# Reshaping a Minibinder for a CHAD Domain

The target is a CHAD domain-containing protein from a Poribacteria bacterium. The binder is a 68-residue minibinder with three helices.

Target sequence: METIELKIKGISPDETLESCARQIIVRYFQQMISYKEGAKDGTDIEFVHDMRVASRRLRAAMDNFADCFRERPFKKYYKKIKAITRTMGAVRDLDVLIARFQREEDTLSAVEQTDIHRLIERLQHEREVARKPMLTLFAELEESDFEKEFMEFFSEREFDV

Starting binder sequence: MKKKKFSELEVKAYVQNVFLQSENKEERKEFIKELRELIEKYTDKDDAEDWFEVVDASVEELEDFDED

Predicted structure:
Amino acid sequence: METIELKIKGISPDETLESCARQIIVRYFQQMISYKEGAKDGTDIEFVHDMRVASRRLRAAMDNFADCFRERPFKKYYKKIKAITRTMGAVRDLDVLIARFQREEDTLSAVEQTDIHRLIERLQHEREVARKPMLTLFAELEESDFEKEFMEFFSEREFDV
Amino acid sequence: MKKKKFSELEVKAYVQNVFLQSENKEERKEFIKELRELIEKYTDKDDAEDWFEVVDASVEELEDFDED
Repeated sequence: METIELKIKGISPDETLESCARQIIVRYFQQMISYKEGAKDGTDIEFVHDMRVASRRLRAAMDNFADCFRERPFKKYYKKIKAITRTMGAVRDLDVLIARFQREEDTLSAVEQTDIHRLIERLQHEREVARKPMLTLFAELEESDFEKEFMEFFSEREFDV
Repeated sequence: MKKKKFSELEVKAYVQNVFLQSENKEERKEFIKELRELIEKYTDKDDAEDWFEVVDASVEELEDFDED
């Protein structure tokens, strides 16, 4: 029984820091990618939110464990994750703002409701514009085999035979 | 009595694993409680307080990413 680990998967006394770093980075990356199709669809705003959060936590892990990896390829992957985080920021900001106005509209006068409906329509248009760079970046990552390359660089290595 | 010398990176890794296991804030509090108990088990009480500061700072950072 793994009493020190209890219910928490993670670092054991016998595991190297590099091995733990690889597992954490891979798991956050997979979590981030798991939200990508929902973010591309765009009808449930929680997918962009969750993907952005996972990307920021991935970067925090990468910052913590940077010394475990060769600098040049590691920085290349880090910059790609940072770009993914940034491209979702404008979309997330608009999602939050639109949702706030939608929650408030039922409490407003008829005149105010007319004005807020027009604002929401404008913001929804801006949101669709902001999504275009995000969708372009996702398509570029898919064409470049980025996911496969990231996983190969960070996954635990087997024997050298 | 068995002592363990933790490192800051090791403690941060444990917190990262808590966040990978649950997005539910109350469930995470239970896992963090277990981590604190693990730290207390393997260190002196005075040293454990220093590690609790590392835990708390890491938790705050990772939770702050979930904010708008």

The site lies mainly on target helices, with one edge formed by a loop. It mixes greasy residues (I4, I8, I11, L17, I24, F65) with basic ones (K7, K9, R27, R56, R57, R92). Binder helix 1 supplies most of the contacts. Its Q16 sits against target I24, Y28 and A61, while L20 covers I24, R27 and Y28. On helix 2, F31 and L38 reach the target's first residues. On helix 3, L62 and F65 lie along R56 and R57, and D66 hydrogen-bonds to H49.

Every structure and every outcome below, good, bad or neutral, is a computed estimate, not a measurement. Each mutant is built from the running best, and its swaps are kept only if it is predicted to be better.

## 1. Y14V

Y14 is on binder helix 1, where its ring packs against target I11. The swap puts a small aliphatic side chain in its place.

It seems that Y14V, when placed in the running best, is strongly unfavorable to predicted binding. The swap is dropped. The mutant's modelled pose is too uncertain to yield new contacts. Valine is smaller and lacks the ring, so it probably covers I11 less well.

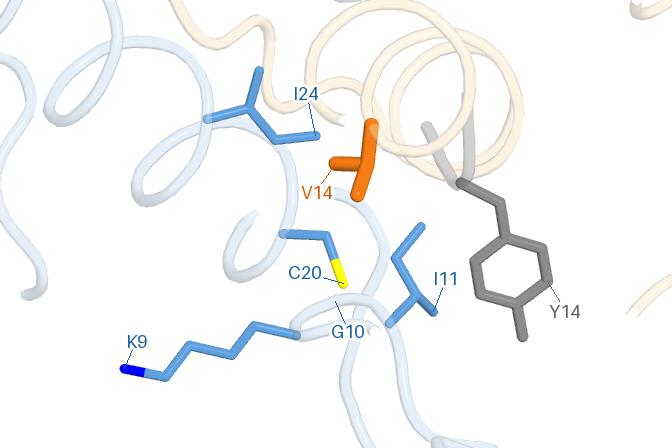
Y14V laid onto the earlier design's pose, with the old side chain gray, the new one orange, and target residues K9, G10, I11, C20 and I24 blue. Here and below, any dashes link polar atoms that lie close in one sampled model; the discussion ignores those that don't recur across predictions.

## 2. E34Q/L62E

E34, on binder helix 2, packs against target L6. L62, on helix 3, packs on target R57 and also hydrogen-bonds to it through its backbone. One swap removes a negative charge and the other adds one.

Predicted binding of the target by this binder after E34Q/L62E deteriorates sharply, so neither swap is kept. Q34 only grazes I4. E62 keeps the backbone hydrogen bond and gains a salt bridge with R57, which D66 now also pairs with. Meanwhile D66 loses H49, Q16 loses its side-chain hydrogen bond to Y28, and F31 loses K7. The new charge pairs may not repay those losses, and the two swaps can't be separated.

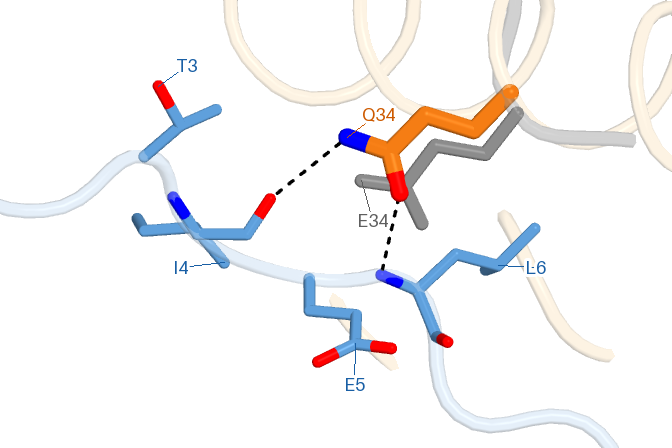
E34Q with the old binder laid onto the new pose, beside target residues T3, I4, E5 and L6.

## 3. K12S/F65E

K12, on binder helix 1, makes only slight contact with target N64. Binder F65, on helix 3, packs over target R56, R57 and A60. The second swap trades an aromatic ring for a negative charge beside two arginines.

If one had to sum up K12S/F65E in a word, it would be worse, and by a wide predicted margin. The running best stands. No dependable pose emerges, so the contacts can't be compared. A charge match with the arginines is evidently not enough here; the lost aromatic surface is a plausible cause, though K12S changes too.

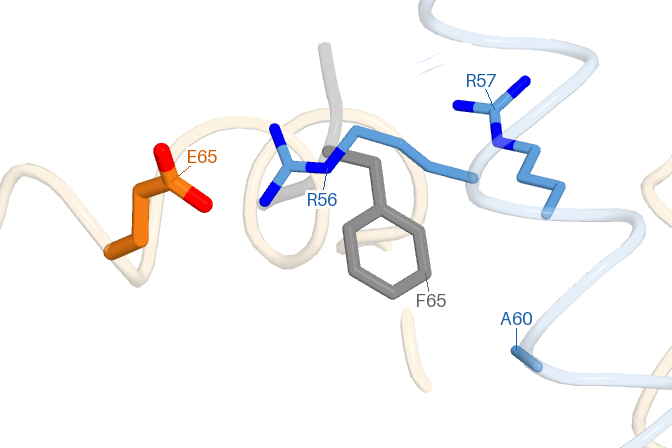
F65E laid onto the earlier design's pose, near target residues R56, R57 and A60.

## 4. F19L

F19 is on binder helix 1 and packs on target R57. The swap keeps a greasy side chain but removes the ring.

F19L on the target: probable impairment, and a large one by prediction. F19 is retained. L19 still packs on R57, but binder L62 no longer does. New side-chain hydrogen bonds run from Y14 to the backbone of target S12 and from N17 to that of G10, and Y42 meets P13. None of this appears to compensate. An aromatic ring probably suits the arginine better than leucine does.

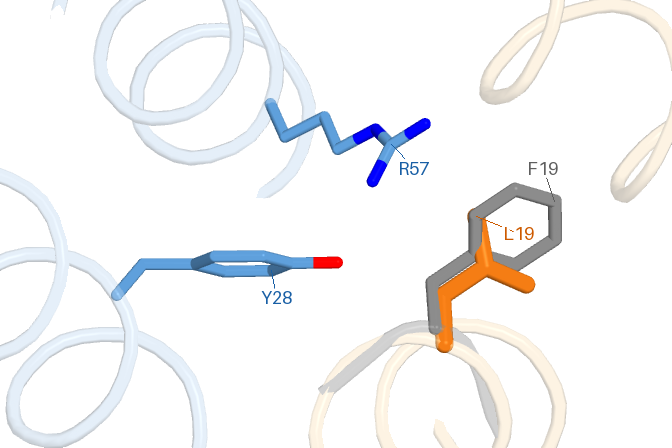
F19L beside target residues Y28 and R57.

## 5. Q21W/D68Y

Q21, on binder helix 1, packs on target I8 and K9, and its side chain hydrogen-bonds to the backbone of K9. D68, in the tail, lightly touches H49 and R92. Both polar residues become large aromatics.

It seems that Q21W/D68Y, when placed in the running best, is highly unfavorable to predicted binding. Both swaps are set aside. The model gives no trustworthy arrangement for the new rings. Bulk at position 21, or the loss of D68's negative charge near basic residues, could be to blame; the pair doesn't say which.

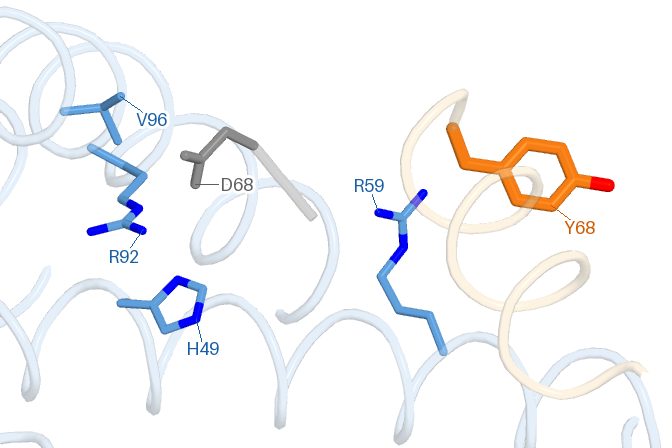
D68Y laid onto the earlier design's pose, with target residues H49, R59, R92 and V96.

## 6. K12I

K12 returns, this time alone. Its contact with target N64 is slight, and the swap replaces a long charged side chain with a greasy one.

Predicted binding of the target by this binder after K12I remains comparable. The running best keeps K12. I12 also just grazes N64, which fits a position at the margin of the interface.

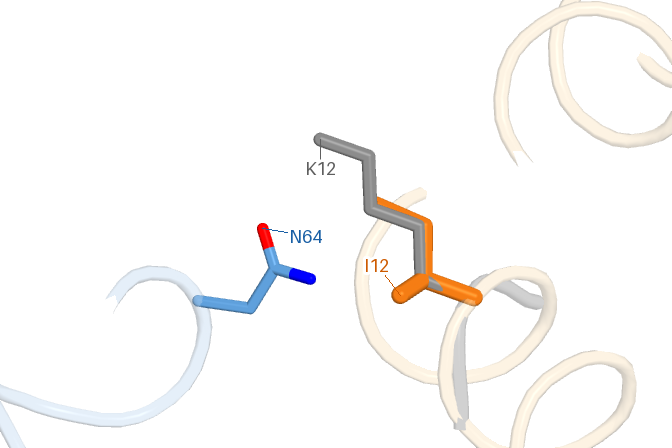
K12I next to target residue N64.

## 7. L62M/F65Y

Both helix 3 residues change conservatively. Binder L62 packs on target R57 and hydrogen-bonds to it through its backbone; binder F65 packs on R56, R57 and A60.

If one had to sum up L62M/F65Y in a word, it would be worse, again by prediction. Neither swap is carried forward. M62 keeps its R57 contacts and adds Y28. Y65 keeps its packing and adds a backbone hydrogen bond to R56. However, Q16 loses both its packing on Y28 and its side-chain hydrogen bond there. That loss may outweigh the local gains.

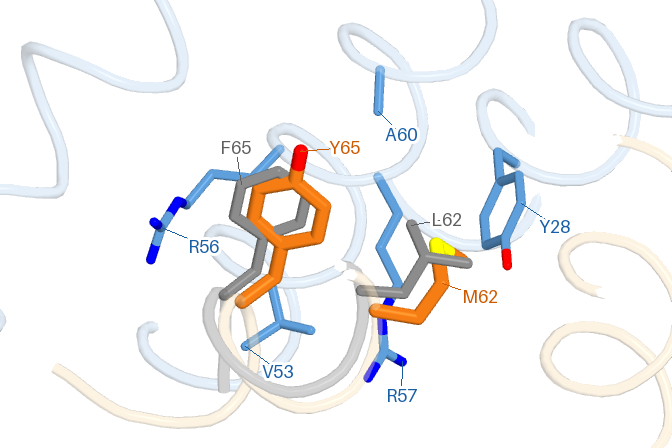
L62M and F65Y around target residues Y28, V53, R56, R57 and A60.

## 8. Q21D/E34N

Q21 still packs on target I8 and K9 and hydrogen-bonds to the backbone of K9. E34 still packs on L6. The swaps add a negative charge on helix 1 and remove one from helix 2.

Q21D/E34N on the target: probable improvement. Both swaps are kept, and this mutant becomes the running best. D21 now forms a salt bridge with target R27, while N34 has no lasting contact. The new charge pair is the likelier source of the gain, but the swaps arrive together and the credit is not settled.

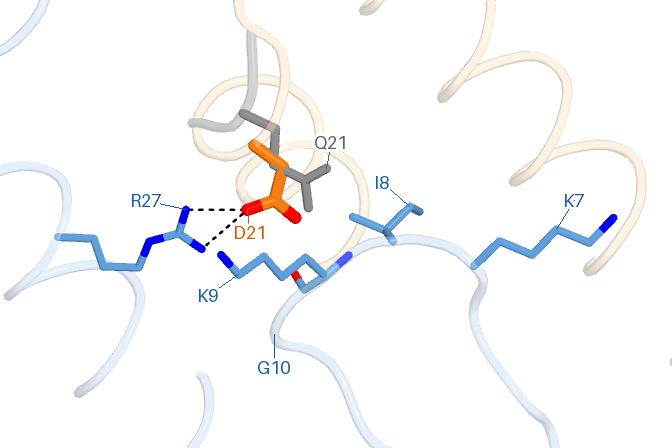
Q21D near target residues K7, I8, K9, G10 and R27.

## 9. K3H

K3 lies in the binder's leading loop and makes no lasting contact with the target.

It seems that K3H, when placed in the running best, is unfavorable to predicted binding. K3 stays. H3 gains only a glancing touch on target P13, and the contacts don't explain the drop.

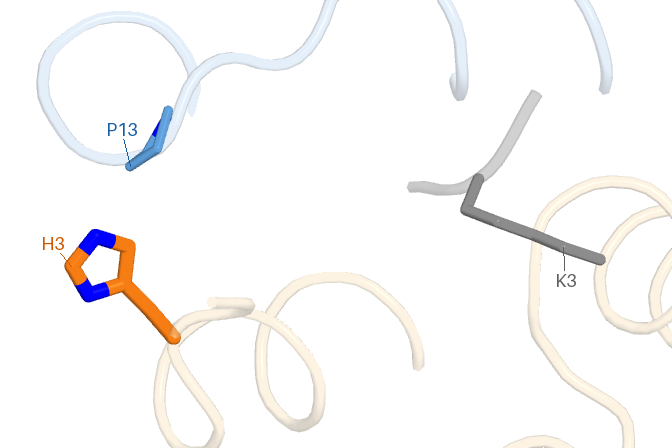
K3H with the old binder laid onto the new pose, beside target residue P13.

## 10. V18I

V18, on binder helix 1, packs on target I8. The swap makes a greasy side chain slightly larger.

Predicted binding of the target by this binder after V18I remains comparable, and V18 is kept. I18 has no lasting target contact, so the packing on I8 seems to contribute little.

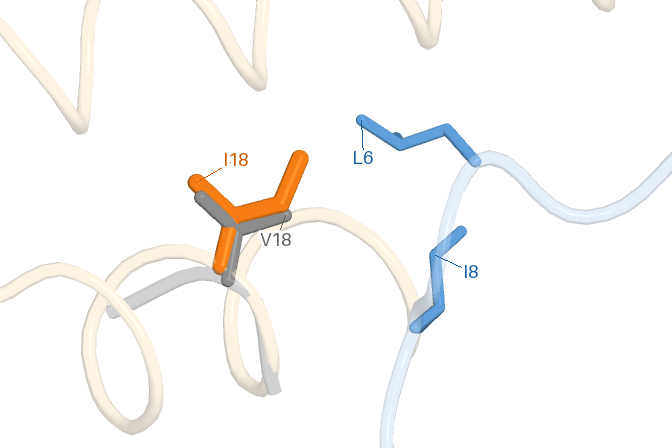
V18I near target residues L6 and I8.

## 11. K4M/R28G

K4, in the leading loop, has no lasting target contact. R28, on binder helix 2, sits close to target R57, a residue of the same charge. One swap removes a charge; the other removes a whole side chain.

If one had to sum up K4M/R28G in a word, it would be worse, with a large predicted loss. The running best is unchanged. The pose is unreliable, so the contacts are no guide. Relieving the repulsion at R57 does not rescue this mutant, perhaps because glycine tends to loosen a helix.

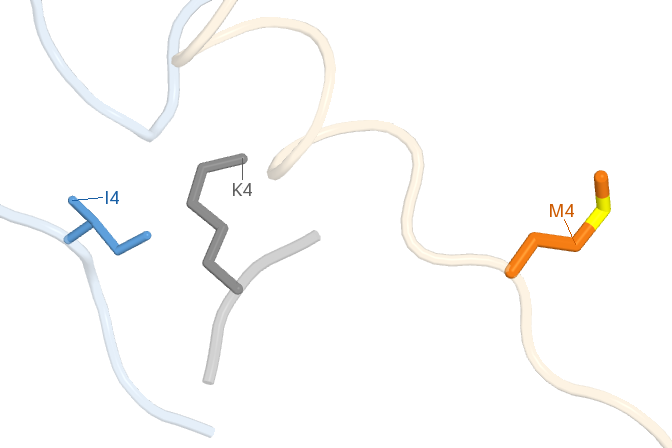
K4M laid onto the earlier design's pose, near target residue I4.

## 12. M1I/D21G

M1 of the binder touches nothing steadily. D21, now part of the running best, holds its salt bridge with target R27.

M1I/D21G on the target: probable impairment. D21 and M1 both stay. I1 is as detached as M1 was, while G21 merely skims K9 and R27. Loss of the salt bridge is the likely reason, although M1I isn't tested alone.

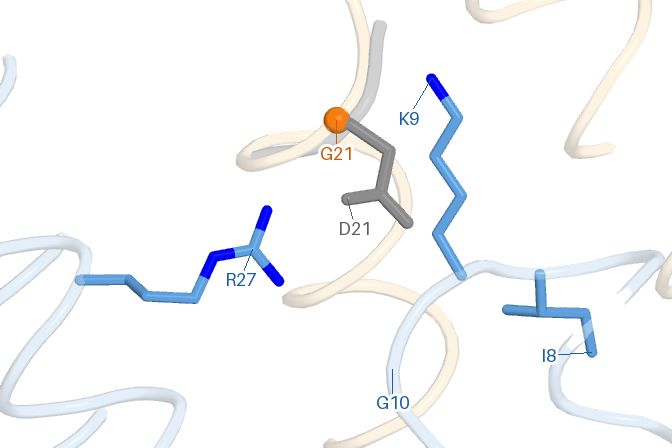
D21G beside target residues I8, K9, G10 and R27.

## 13. Q16I

Q16 sits mid-helix 1, packed on target I24, Y28 and A61, with a backbone hydrogen bond to Y28. The swap replaces a polar side chain with a purely greasy one.

It seems that Q16I, when placed in the running best, is strongly unfavorable to predicted binding, and Q16 remains. No clear pose results. Isoleucine suits the greasy neighbors but can't hydrogen-bond through its side chain, which may matter beside polar Y28 and N64.

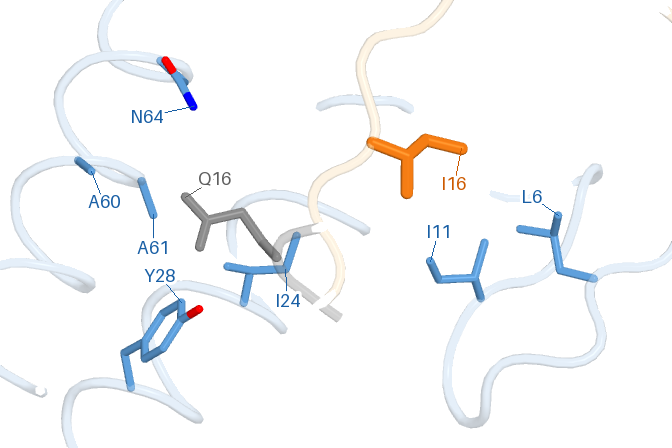
Q16I laid onto the earlier design's pose, among target residues L6, I11, I24, Y28, A60, A61 and N64.

## 14. Q16H

The same glutamine, with the same contacts, now gives way to a ring that is also polar.

Predicted binding of the target by this binder after Q16H improves. The swap joins Q21D and E34N in the running best. H16 packs on target I24, Y28, A60, A61 and F65 and hydrogen-bonds to Y28 and N64. Binder L9 also reaches target F65. Histidine probably suits this spot because it combines a flat packing surface with hydrogen bonding.

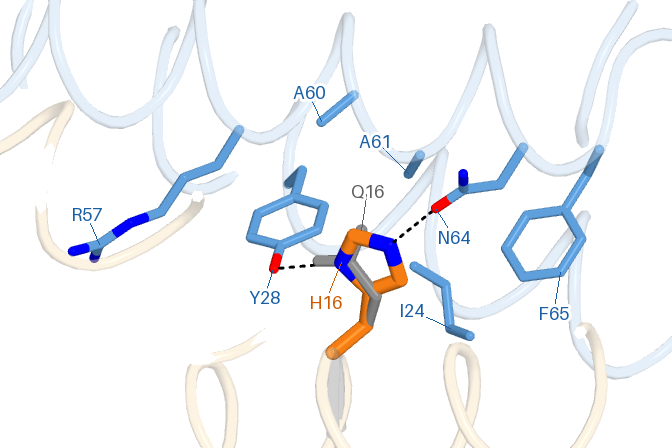
Q16H among target residues I24, Y28, R57, A60, A61, N64 and F65.

## 15. L62Y/F65I

Helix 3 changes again at two positions. Binder L62 has its packing and backbone hydrogen bond at target R57; binder F65 covers R56, R57 and A60. The ring in effect moves from position 65 to position 62.

If one had to sum up L62Y/F65I in a word, it would be worse, and far worse by prediction. Both original residues stay. The pose is not dependable. Isoleucine lacks the ring that lay over the arginines, a likely but unisolated cause.

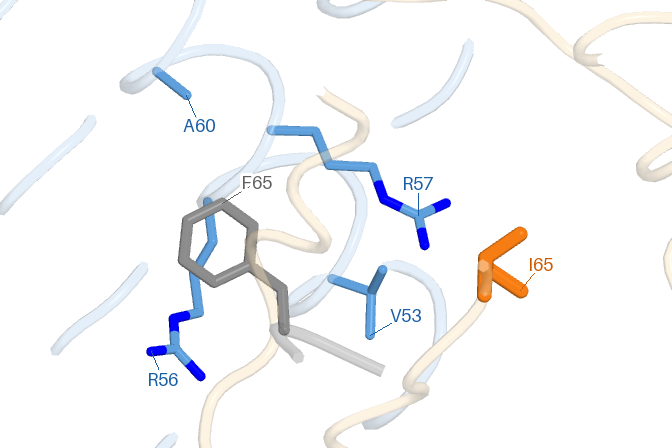
F65I laid onto the earlier design's pose, near target residues V53, R56, R57 and A60.

## 16. N34A

N34, on binder helix 2, now packs on target I4. The swap trims it to a methyl group.

N34A on the target: probable wash, by prediction. N34 is kept. A34 still packs on I4, and N17 gains packing on K9 and a side-chain hydrogen bond to its backbone. The polar group at position 34 seems dispensable.

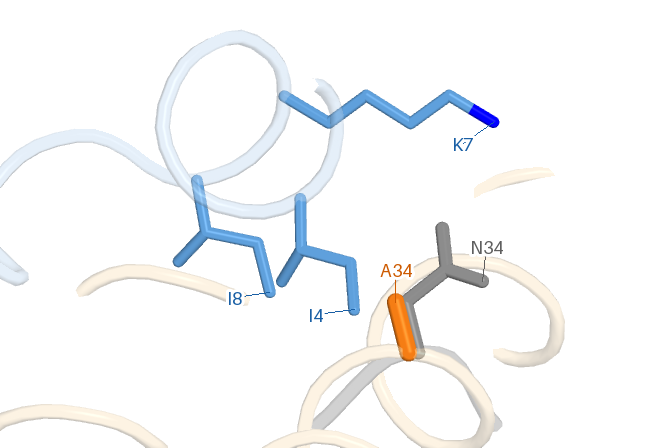
N34A near target residues I4, K7 and I8.

## 17. N17R/N34V

N17, on binder helix 1, packs on target I8 and I24 and hydrogen-bonds to R27. N34 packs on I4. The swaps bring a positive charge to one and a greasy side chain to the other.

It seems that N17R/N34V, when placed in the running best, is inconsequential for predicted binding. Neither swap is adopted. R17 still packs on I24 but now sits near R27, a like charge, while V34 keeps I4. Any cost of that repulsion may be small or offset.

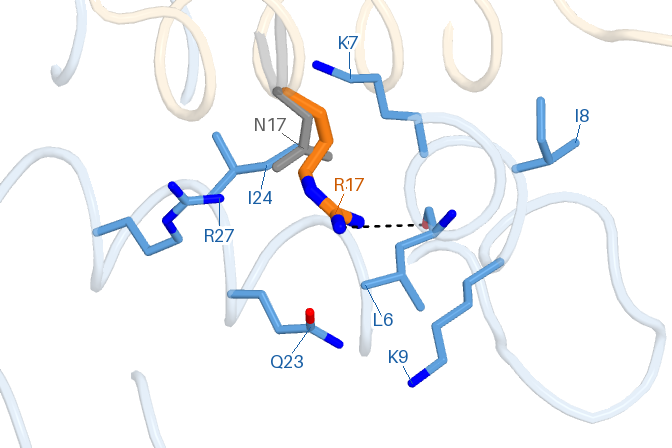
N17R beside target residues L6, K7, I8, K9, Q23, I24 and R27.

## The final design

The overall best is the mutant from trial 14, carrying Q16H, Q21D and E34N. It is predicted to bind far better than the starting design.

Final binder sequence: MKKKKFSELEVKAYVHNVFLDSENKEERKEFIKNLRELIEKYTDKDDAEDWFEVVDASVEELEDFDED

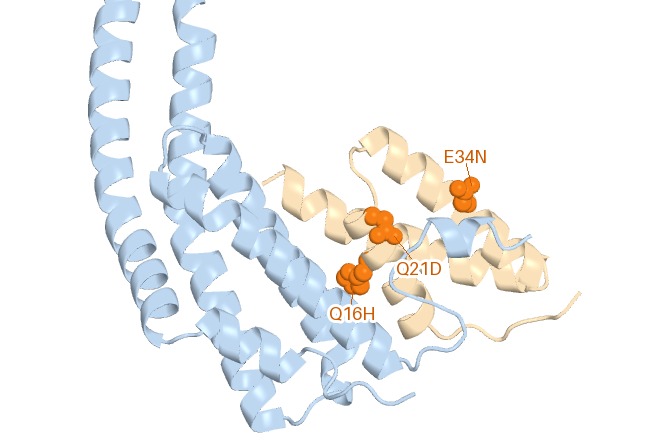
The whole final complex, target pale blue and binder pale orange, with the side chains that differ from the start as orange spheres.

## What this target wants from a binder

The predictions favor a helix 1 that carries most of the interface. Position 16 wants a side chain that both packs and hydrogen-bonds: histidine is favored over glutamine, and isoleucine is strongly disfavored. Position 14 favors tyrosine over valine against target I11, and position 19 favors phenylalanine over leucine on R57. Position 21 appears to want a negative charge facing R27; tryptophan and glycine both fare worse there, though each of these swaps was tested with a partner.

On helix 3, leucine at 62 and phenylalanine at 65 are best left alone. Every mutant that alters them is predicted to be worse, but always with two swaps at once. An acid placed over R56 and R57 doesn't reliably replace a greasy or aromatic surface.

Positions 12 and 18 tolerate isoleucine, and position 34 accepts asparagine, alanine or, alongside N17R, valine. Contact alone is an imperfect guide, however: K3 touches nothing steadily, yet K3H is predicted to be worse. The pattern to avoid is losing ring surface at 14 or 19, polarity at 16, or the acid at 21.